Student: How does a helical minibinder grip a site that mixes greasy side chains, exposed backbone and charged loops? The target is toxin CcdB from the Rhizobium/Agrobacterium group: MGRFHVYRLKHGGALALDLQADLLSDLQTRTVVPLLLPVDIPRLIGRLNPRFEIDGQPYVMATQFIGVIPVSELGQHVADVTRHADVITAATDFLFQGF

The starting binder is: MSRRERRRRALRELLSFFELELMGVLEQTENAPAEDAEERLGAPYQKYRAGLAFYGGDADEEIRRLERFHRRLLREVRRRARRRQ

This is the structural model for those sequences.
Amino acid sequence: MGRFHVYRLKHGGALALDLQADLLSDLQTRTVVPLLLPVDIPRLIGRLNPRFEIDGQPYVMATQFIGVIPVSELGQHVADVTRHADVITAATDFLFQGF
Amino acid sequence: MSRRERRRRALRELLSFFELELMGVLEQTENAPAEDAEERLGAPYQKYRAGLAFYGGDADEEIRRLERFHRRLLREVRRRARRRQ
């Protein structure tokens, strides 16, 4: 379990991107964002909602729905998206800082 | 998969994520007075309802499901408060 890793949630099957720093891995919860299949909605905010491919399938990071879940709800590991760390961090910076 | 199917799938997965978050609030407020627990559920419920409308365009079904889920959680809050009396 680690930052920038993607897990399938046990409840409902959504993909969750783990944002929690590895130094905080002793906590019983993880801070995550959902990854959703892309939608054709002009209201998606590009910098806030970056897209990546996971195993050839595009996903959208729904950063505005950042949340905290119990570790026990993290299911199967799906991917490591550390190569996208700069884009992910830019999205969370935009959420919290506005720039 | 079609654009319509992708949107429906994304809405359902987002709904499931919101349900999980609301269940977390229910657990975190287990020992709180009922009115405090209901208040703690209300703000995230409104945010999540707005989120489904934003992503969906046609999210009426998923919004109704979230509304029913929220009402179910409010009933549980009141039921567990009665058990403590």
């Amino acid at each position: 379990m680690g930052r920038f890793h993607v897990y399938r949630l046990k409840h409902g099957g959504a993909l969750a991107l783990d944002l929690q720093a590895d130094l905080l891995s002793d906590l019983q919860t993880r801070t995550v964002v959902p990854l959703l299949l892309p939608v054709d909605i002009p209201r998606l905010i590009g910098r806030l909602n970056p897209r990546f491919e996971i195993d050839g399938q595009p996903y959208v990071m729904a950063t505005q729905f950042i949340g905290v879940i119990p570790v026990s709800e993290l299911g199967q590991h799906v991917a490591d998206v550390t190569r996208h760390a700069d884009v992910i961090t830019a999205a969370t910076d935009f959420l919290f800082q506005g720039f | 998969m079609s654009r319509r199917e992708r949107r429906r799938r994304a809405l359902r997965e987002l709904l499931s994520f919101f349900e999980l978050e609301l269940m977390g609030v229910l657990e975190q407020t287990e020992n709180a007075p009922a009115e405090d627990a209901e208040e703690r559920l209300g703000a995230p419920y409104q945010k999540y309802r707005a989120g489904l409308a934003f992503y969906g365009g046609d999210a009426d079904e998923e919004i109704r499901r979230l509304e029913r889920f929220h009402r179910r959680l409010l009933r549980e809050v009141r039921r567990r408060a009665r058990r403590r009396q």

Tutor: That takes weighing each contact against the water it displaces. All structures and binding outcomes here are computed, not measured. Each trial mutates the best binder so far, called the template.

Student: In binder helix 1, E21 lies against target G67. Does E21→L make predicted binding less effective?

Tutor: No, far more effective, and it becomes the template. Leucine also covers G67, probably avoiding the cost of burying a charge.

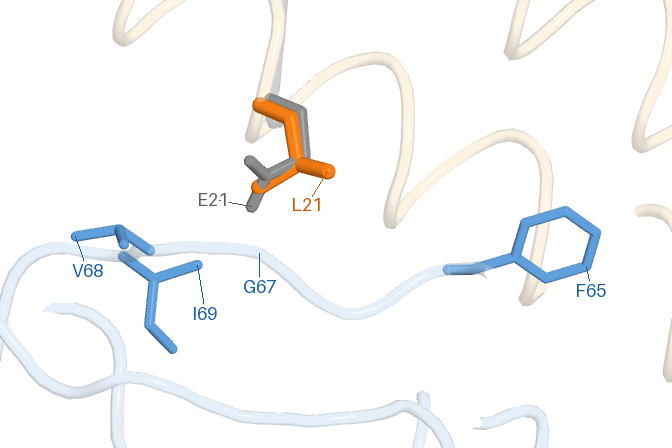
E21→L beside target F65, G67, V68 and I69, with the old side chain gray, the new orange and target residues blue. Here and below, any dashes link polar atoms that lie close in one sampled model; the text goes by what most predictions agree on, which may be fewer bonds.

Student: Binder R9 touches target L37 near the like-charged R8, while S16 and M23 meet target G12 and H11. R9→M/S16→E/M23→Y is predicted to match the template: true or false?

Tutor: False; it fares far worse. M9 keeps L37 and E16 hydrogen-bonds to the target's G12–A14 backbone, but Y23 finds no steady partner. No single mutation can be blamed.

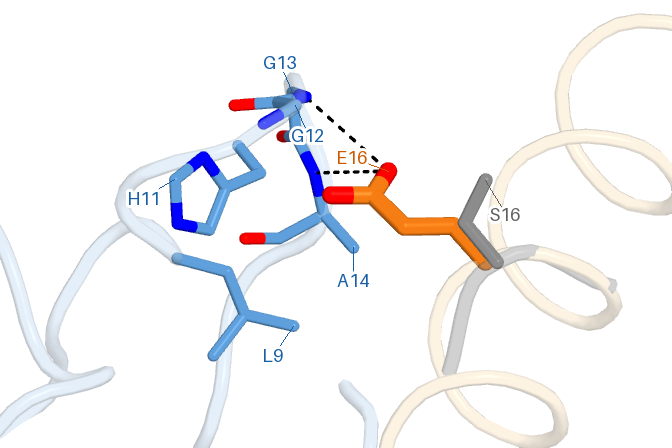
S16→E beside target L9 and H11–A14.

Student: Binder S16 touches target G12, L20 touches target I69 and E73, and E27 has no lasting contact. Does S16→G/L20→A/E27→M retain less predicted affinity?

Tutor: No, it holds more, and all three carry forward. G16 grazes the loop, A20 keeps both partners, and M27 reaches target Q28 and P70. That added packing may help, though this trial cannot apportion credit.

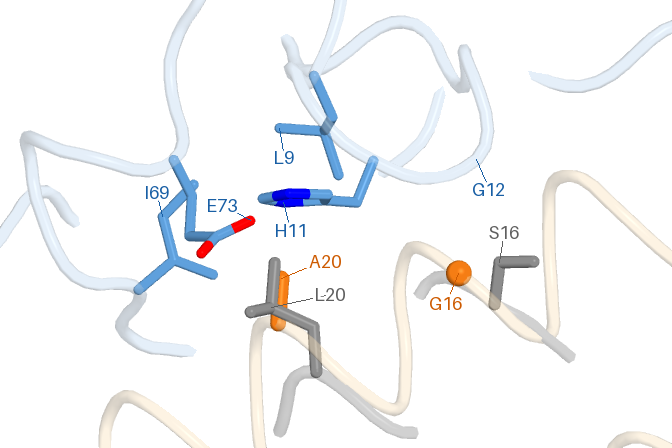
L20→A/S16→G beside target L9, H11, G12, I69 and E73.

Student: Binder L21 now rests on the target's G67–I69 strand. Does L21→W compromise modelled binding?

Tutor: Yes, severely. Tryptophan contacts target I66–V68 and hydrogen-bonds to V68's backbone, but binder F17 loses target A14 and A16. The bulky ring probably unseats its neighbours.

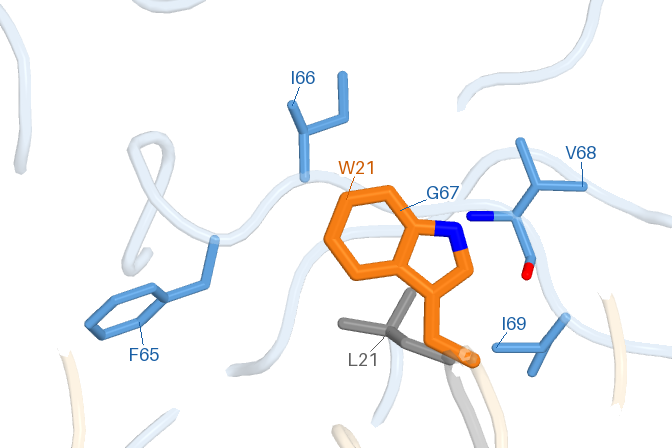
L21→W beside target F65–I69.

Student: Binder R9 touches target L37, A10 skims target L37 and V39, and M23 now meets target P70. Does predicted binding survive R9→A/A10→I/M23→Q intact?

Tutor: No, it weakens. I10 settles against L37 and V39 and Q23 keeps P70, but A9 loses contact. Lost packing at 9 or added polarity at 23 may contribute.

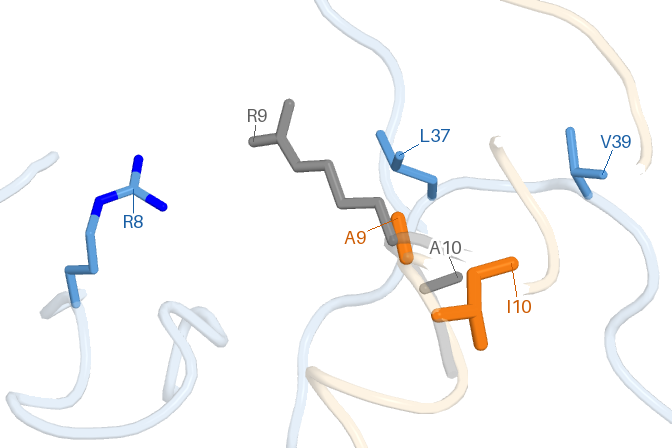
A10→I/R9→A beside target R8, L37 and V39.

Student: Binder F17 nestles among target L9, A14, A16 and V32–P34; G16 grazes the target's G12 loop, and binder Q28 touches target V68. Is G16→Q/F17→Y/Q28→M expected to bind less effectively?

Tutor: Yes, less effectively. Q16 meets G12, and M28 only brushes target T29 and P70. Y17 hydrogen-bonds to the backbone of target V32, F65 and G67 but leaves A14 and A16. Those bonds may not repay burying a hydroxyl, though the mutation isn't isolated.

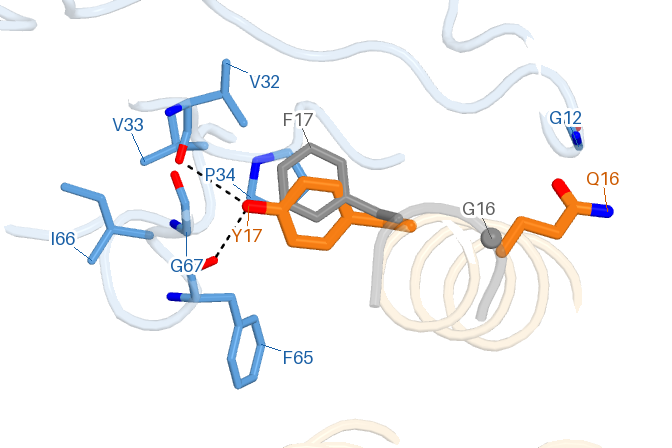
F17→Y/G16→Q beside target G12, V32–P34 and F65–G67.

Student: Binder E13 touches target G13 and A14. In helix 2, K47 hydrogen-bonds to target Q64's backbone and leans on F65, while F54 meets target P42. E13→Q/K47→S/F54→Q leaves predicted binding about equal: true or false?

Tutor: False; it is far worse. Q13 keeps A14 and Q54 keeps P42, but S47 loses both partners, plausibly because serine is too short.

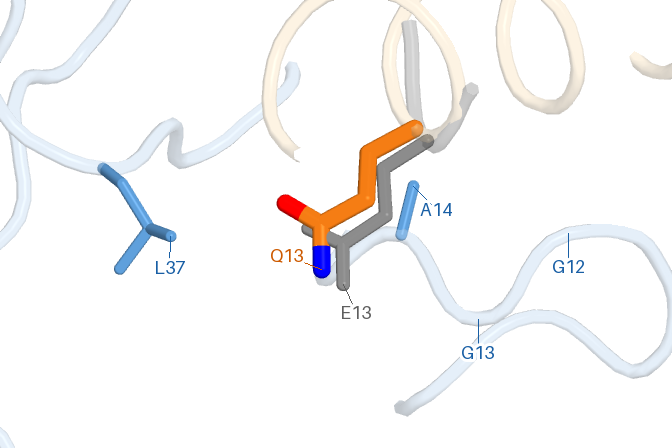
E13→Q beside target G12–A14 and L37.

Student: Binder M27 lies against target Q28 and P70. Does the reversion M27→E retain less computed affinity?

Tutor: Yes, less. Glutamate keeps only P70, suggesting that this patch prefers a nonpolar partner and that methionine contributes to the earlier gain.

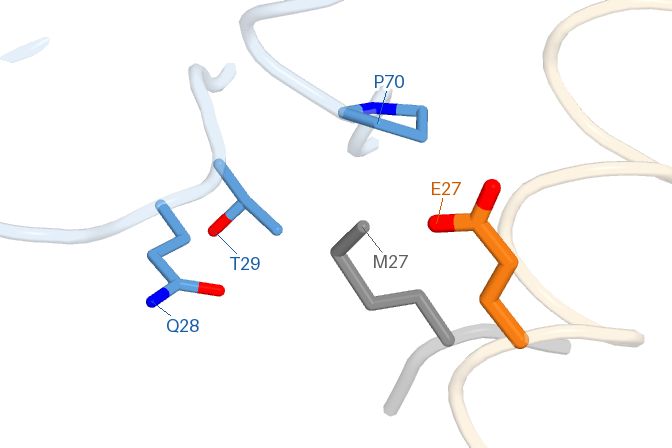
M27→E beside target Q28, T29 and P70.

Student: Does L21→P, replacing the leucine on target G67–I69, compromise predicted binding?

Tutor: Yes, badly. Proline reaches only I69 and, lacking a backbone NH, probably distorts the helix.

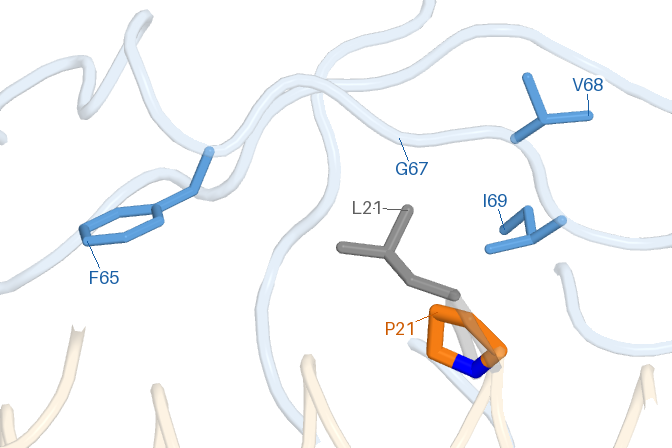
L21→P beside target F65 and G67–I69.

Student: Binder R3 forms a salt bridge with target D40, F18 contacts target F65, and G51 just grazes that ring. Does modelled binding survive R3→H/F18→M/G51→M intact?

Tutor: No, it weakens greatly. Both methionines touch F65, but the salt bridge goes, as does binder K47's bond to target Q64. Lost charge pairing or crowding around F65 could be responsible.

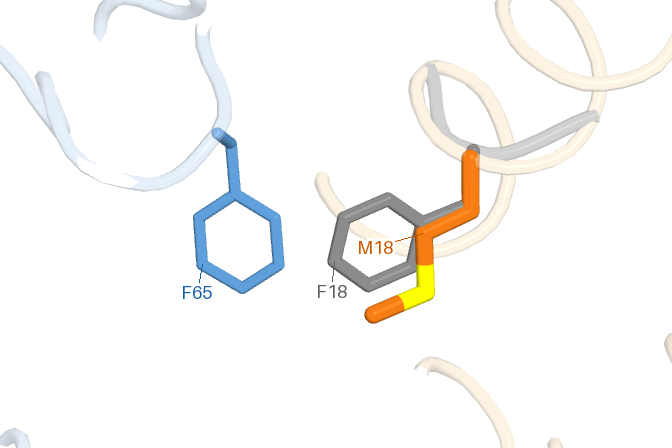
F18→M beside target F65.

Student: Binder F54 rests on target P42. Does F54→Q alone make predicted binding less effective?

Tutor: No, more effective, so it joins the template. Glutamine also touches P42, leaving the gain unexplained by contacts. The earlier loss with this mutation therefore probably involves E13→Q, K47→S or both.

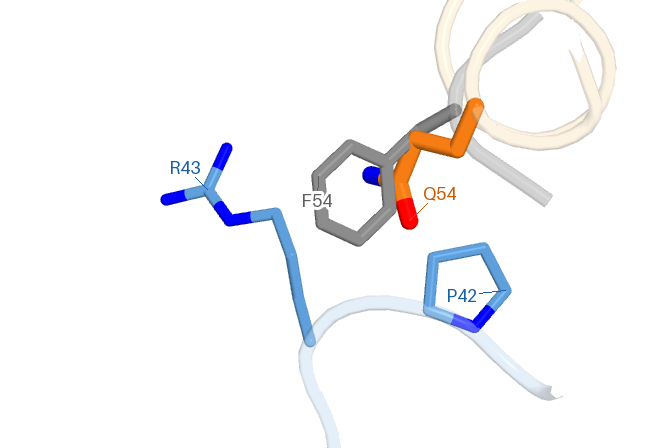
F54→Q beside target P42 and R43.

Student: E76, in binder helix 3, has no steady target contact. E76→A should match the template's computed binding: true or false?

Tutor: True, about equal, and the template stays. Alanine is likewise away from the interface.

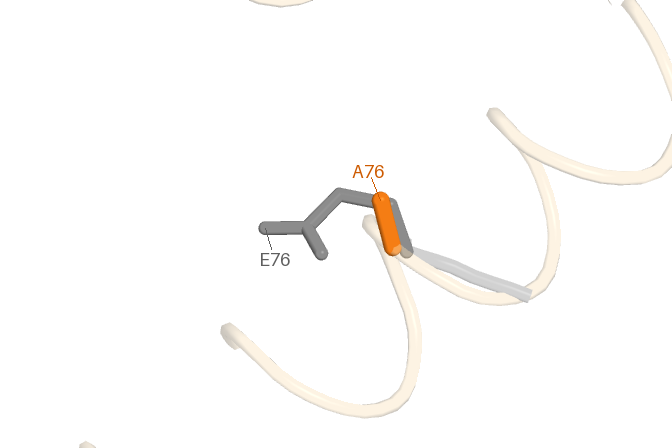
E76→A, with no target residue near enough to draw.

Student: Binder R3 and R7 form salt bridges with target D40, and R6 touches target V39. Does R3→Y/R6→F/R7→N retain less predicted affinity?

Tutor: Yes, less. Y3 hydrogen-bonds to D40, F6 covers target L37–V39, and N7 meets V39. These contacts apparently cannot replace the charge pairing.

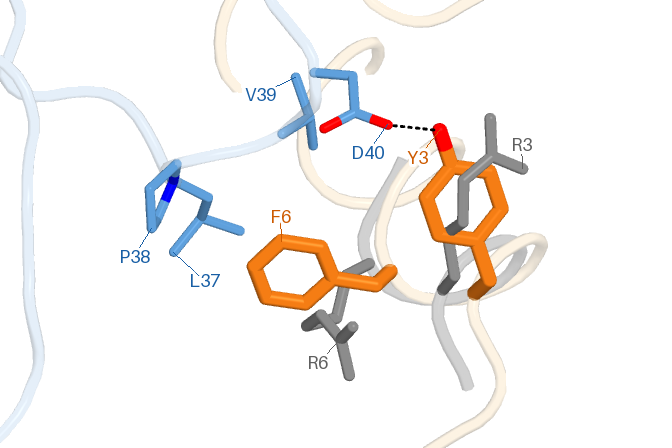
R6→F/R3→Y beside target L37–D40.

Student: A34, in binder helix 2, has no regular target partner. Does A34→L compromise expected binding?

Tutor: No, it roughly matches the template and isn't kept. Leucine finds no partner either.

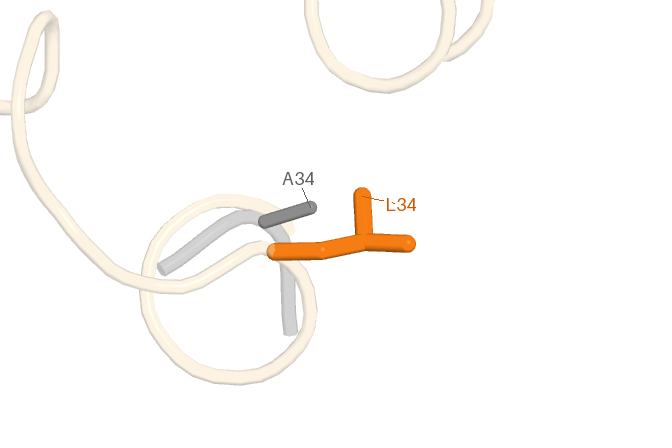
A34→L, with no target residue within drawing range.

Student: Binder A10 skims target V39. Does predicted binding survive A10→V intact?

Tutor: Yes, essentially unchanged, so A10 stays. Valine reaches target L36 and L37, but binder Q28 and K47 lose packing, perhaps offsetting that.

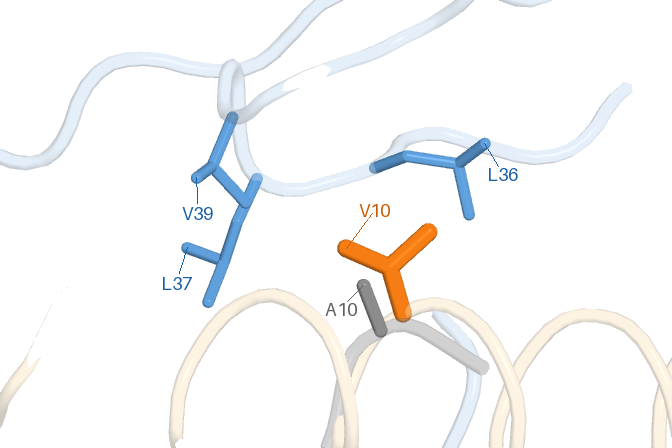
A10→V beside target L36, L37 and V39.

Student: Does M27→V, at the contact with target Q28 and P70, make modelled binding less effective?

Tutor: No, about equally effective, and M27 stays. Valine keeps both partners and adds target T29, so nonpolar character seems to matter more than length.

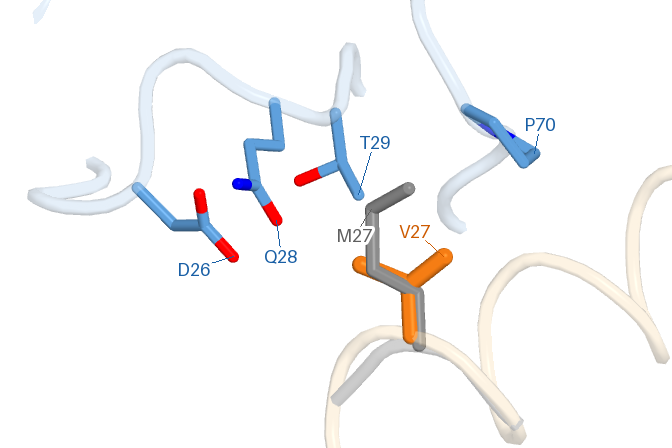
M27→V beside target D26, Q28, T29 and P70.

Student: Binder R12 scarcely reaches target G12. R12→H and the template have similar predicted affinity: true or false?

Tutor: True, and the template stands. Histidine sits against G12, apparently too peripheral a contact to matter.

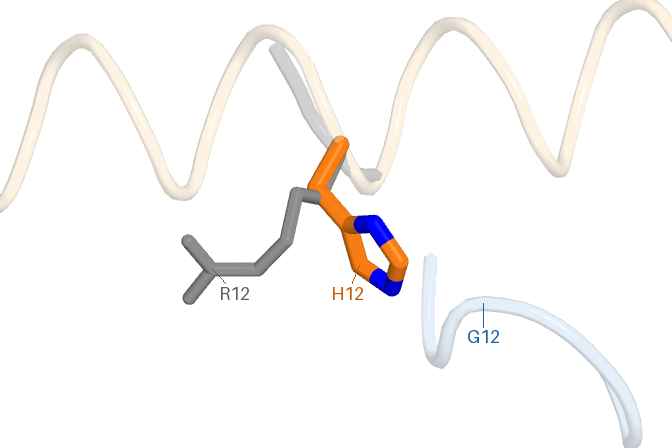
R12→H beside target G12.

Student: Binder L21 spans target G67–I69. Does L21→M retain less computed affinity?

Tutor: Yes, far less. Methionine trades target V68 for V32, while binder R3's salt bridge and K47's hydrogen bond disappear. Leucine's branched shape seems to matter beyond its greasiness.

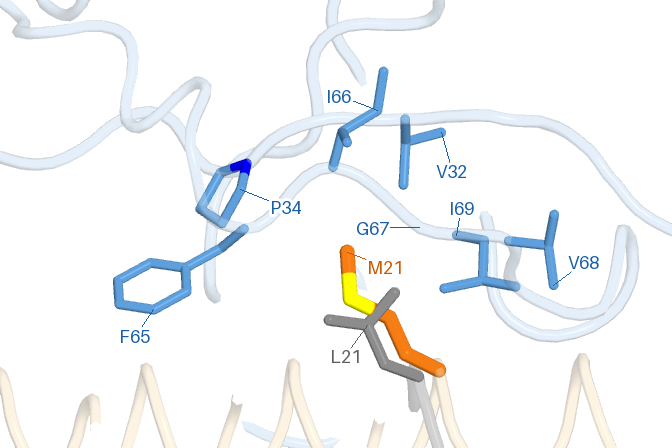
L21→M beside target V32, P34 and F65–I69.

Student: Binder G24 lightly brushes target V68–P70. Does G24→A compromise predicted binding?

Tutor: Yes, sharply. Alanine presses on that strand, while binder M23, M27 and Q28 each lose packing. Even a methyl group may wedge the helix away.

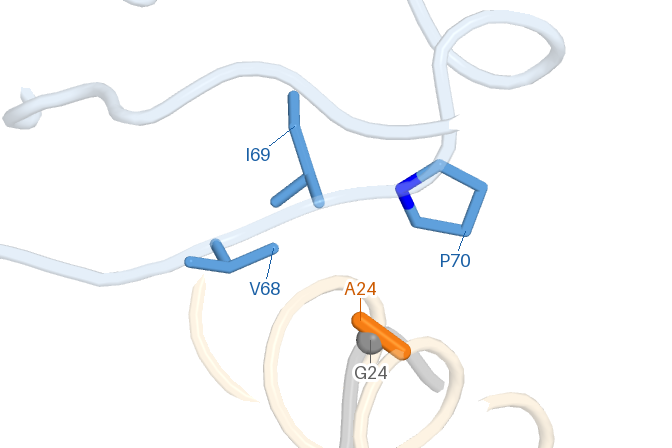
G24→A beside target V68, I69 and P70.

Student: Which design comes out best?

Tutor: The one carrying S16→G/L20→A/E21→L/E27→M/F54→Q, with a confidently modelled interface and far better predicted binding than the start: MSRRERRRRALRELLGFFEALLMGVLMQTENAPAEDAEERLGAPYQKYRAGLAQYGGDADEEIRRLERFHRRLLREVRRRARRRQ

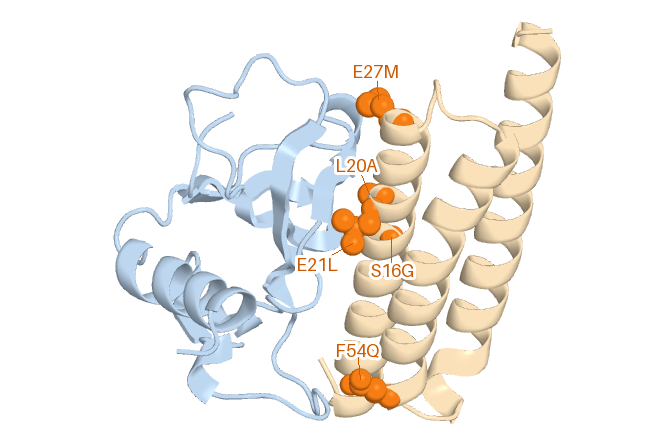
The final complex, target pale blue and binder pale orange, with side chains that differ from the start as orange spheres.

Student: So what does this target want from a binder?

Tutor: The predictions favor a helix lying close against the target's strands, with leucine at binder position 21, glycine at 24 and a nonpolar methionine or valine at 27. Glutamine beats phenylalanine at 54.

Less directly, grouped mutations support F17 in the hydrophobic pocket, small residues at 16 and 20, F18 and K47 against target F65, and arginines at 3 and 7 facing target D40. The predictions argue against charge, extra bulk, proline or methionine at 21, against filling the gap at 24, and against assuming that added hydrogen bonds mean a better fit.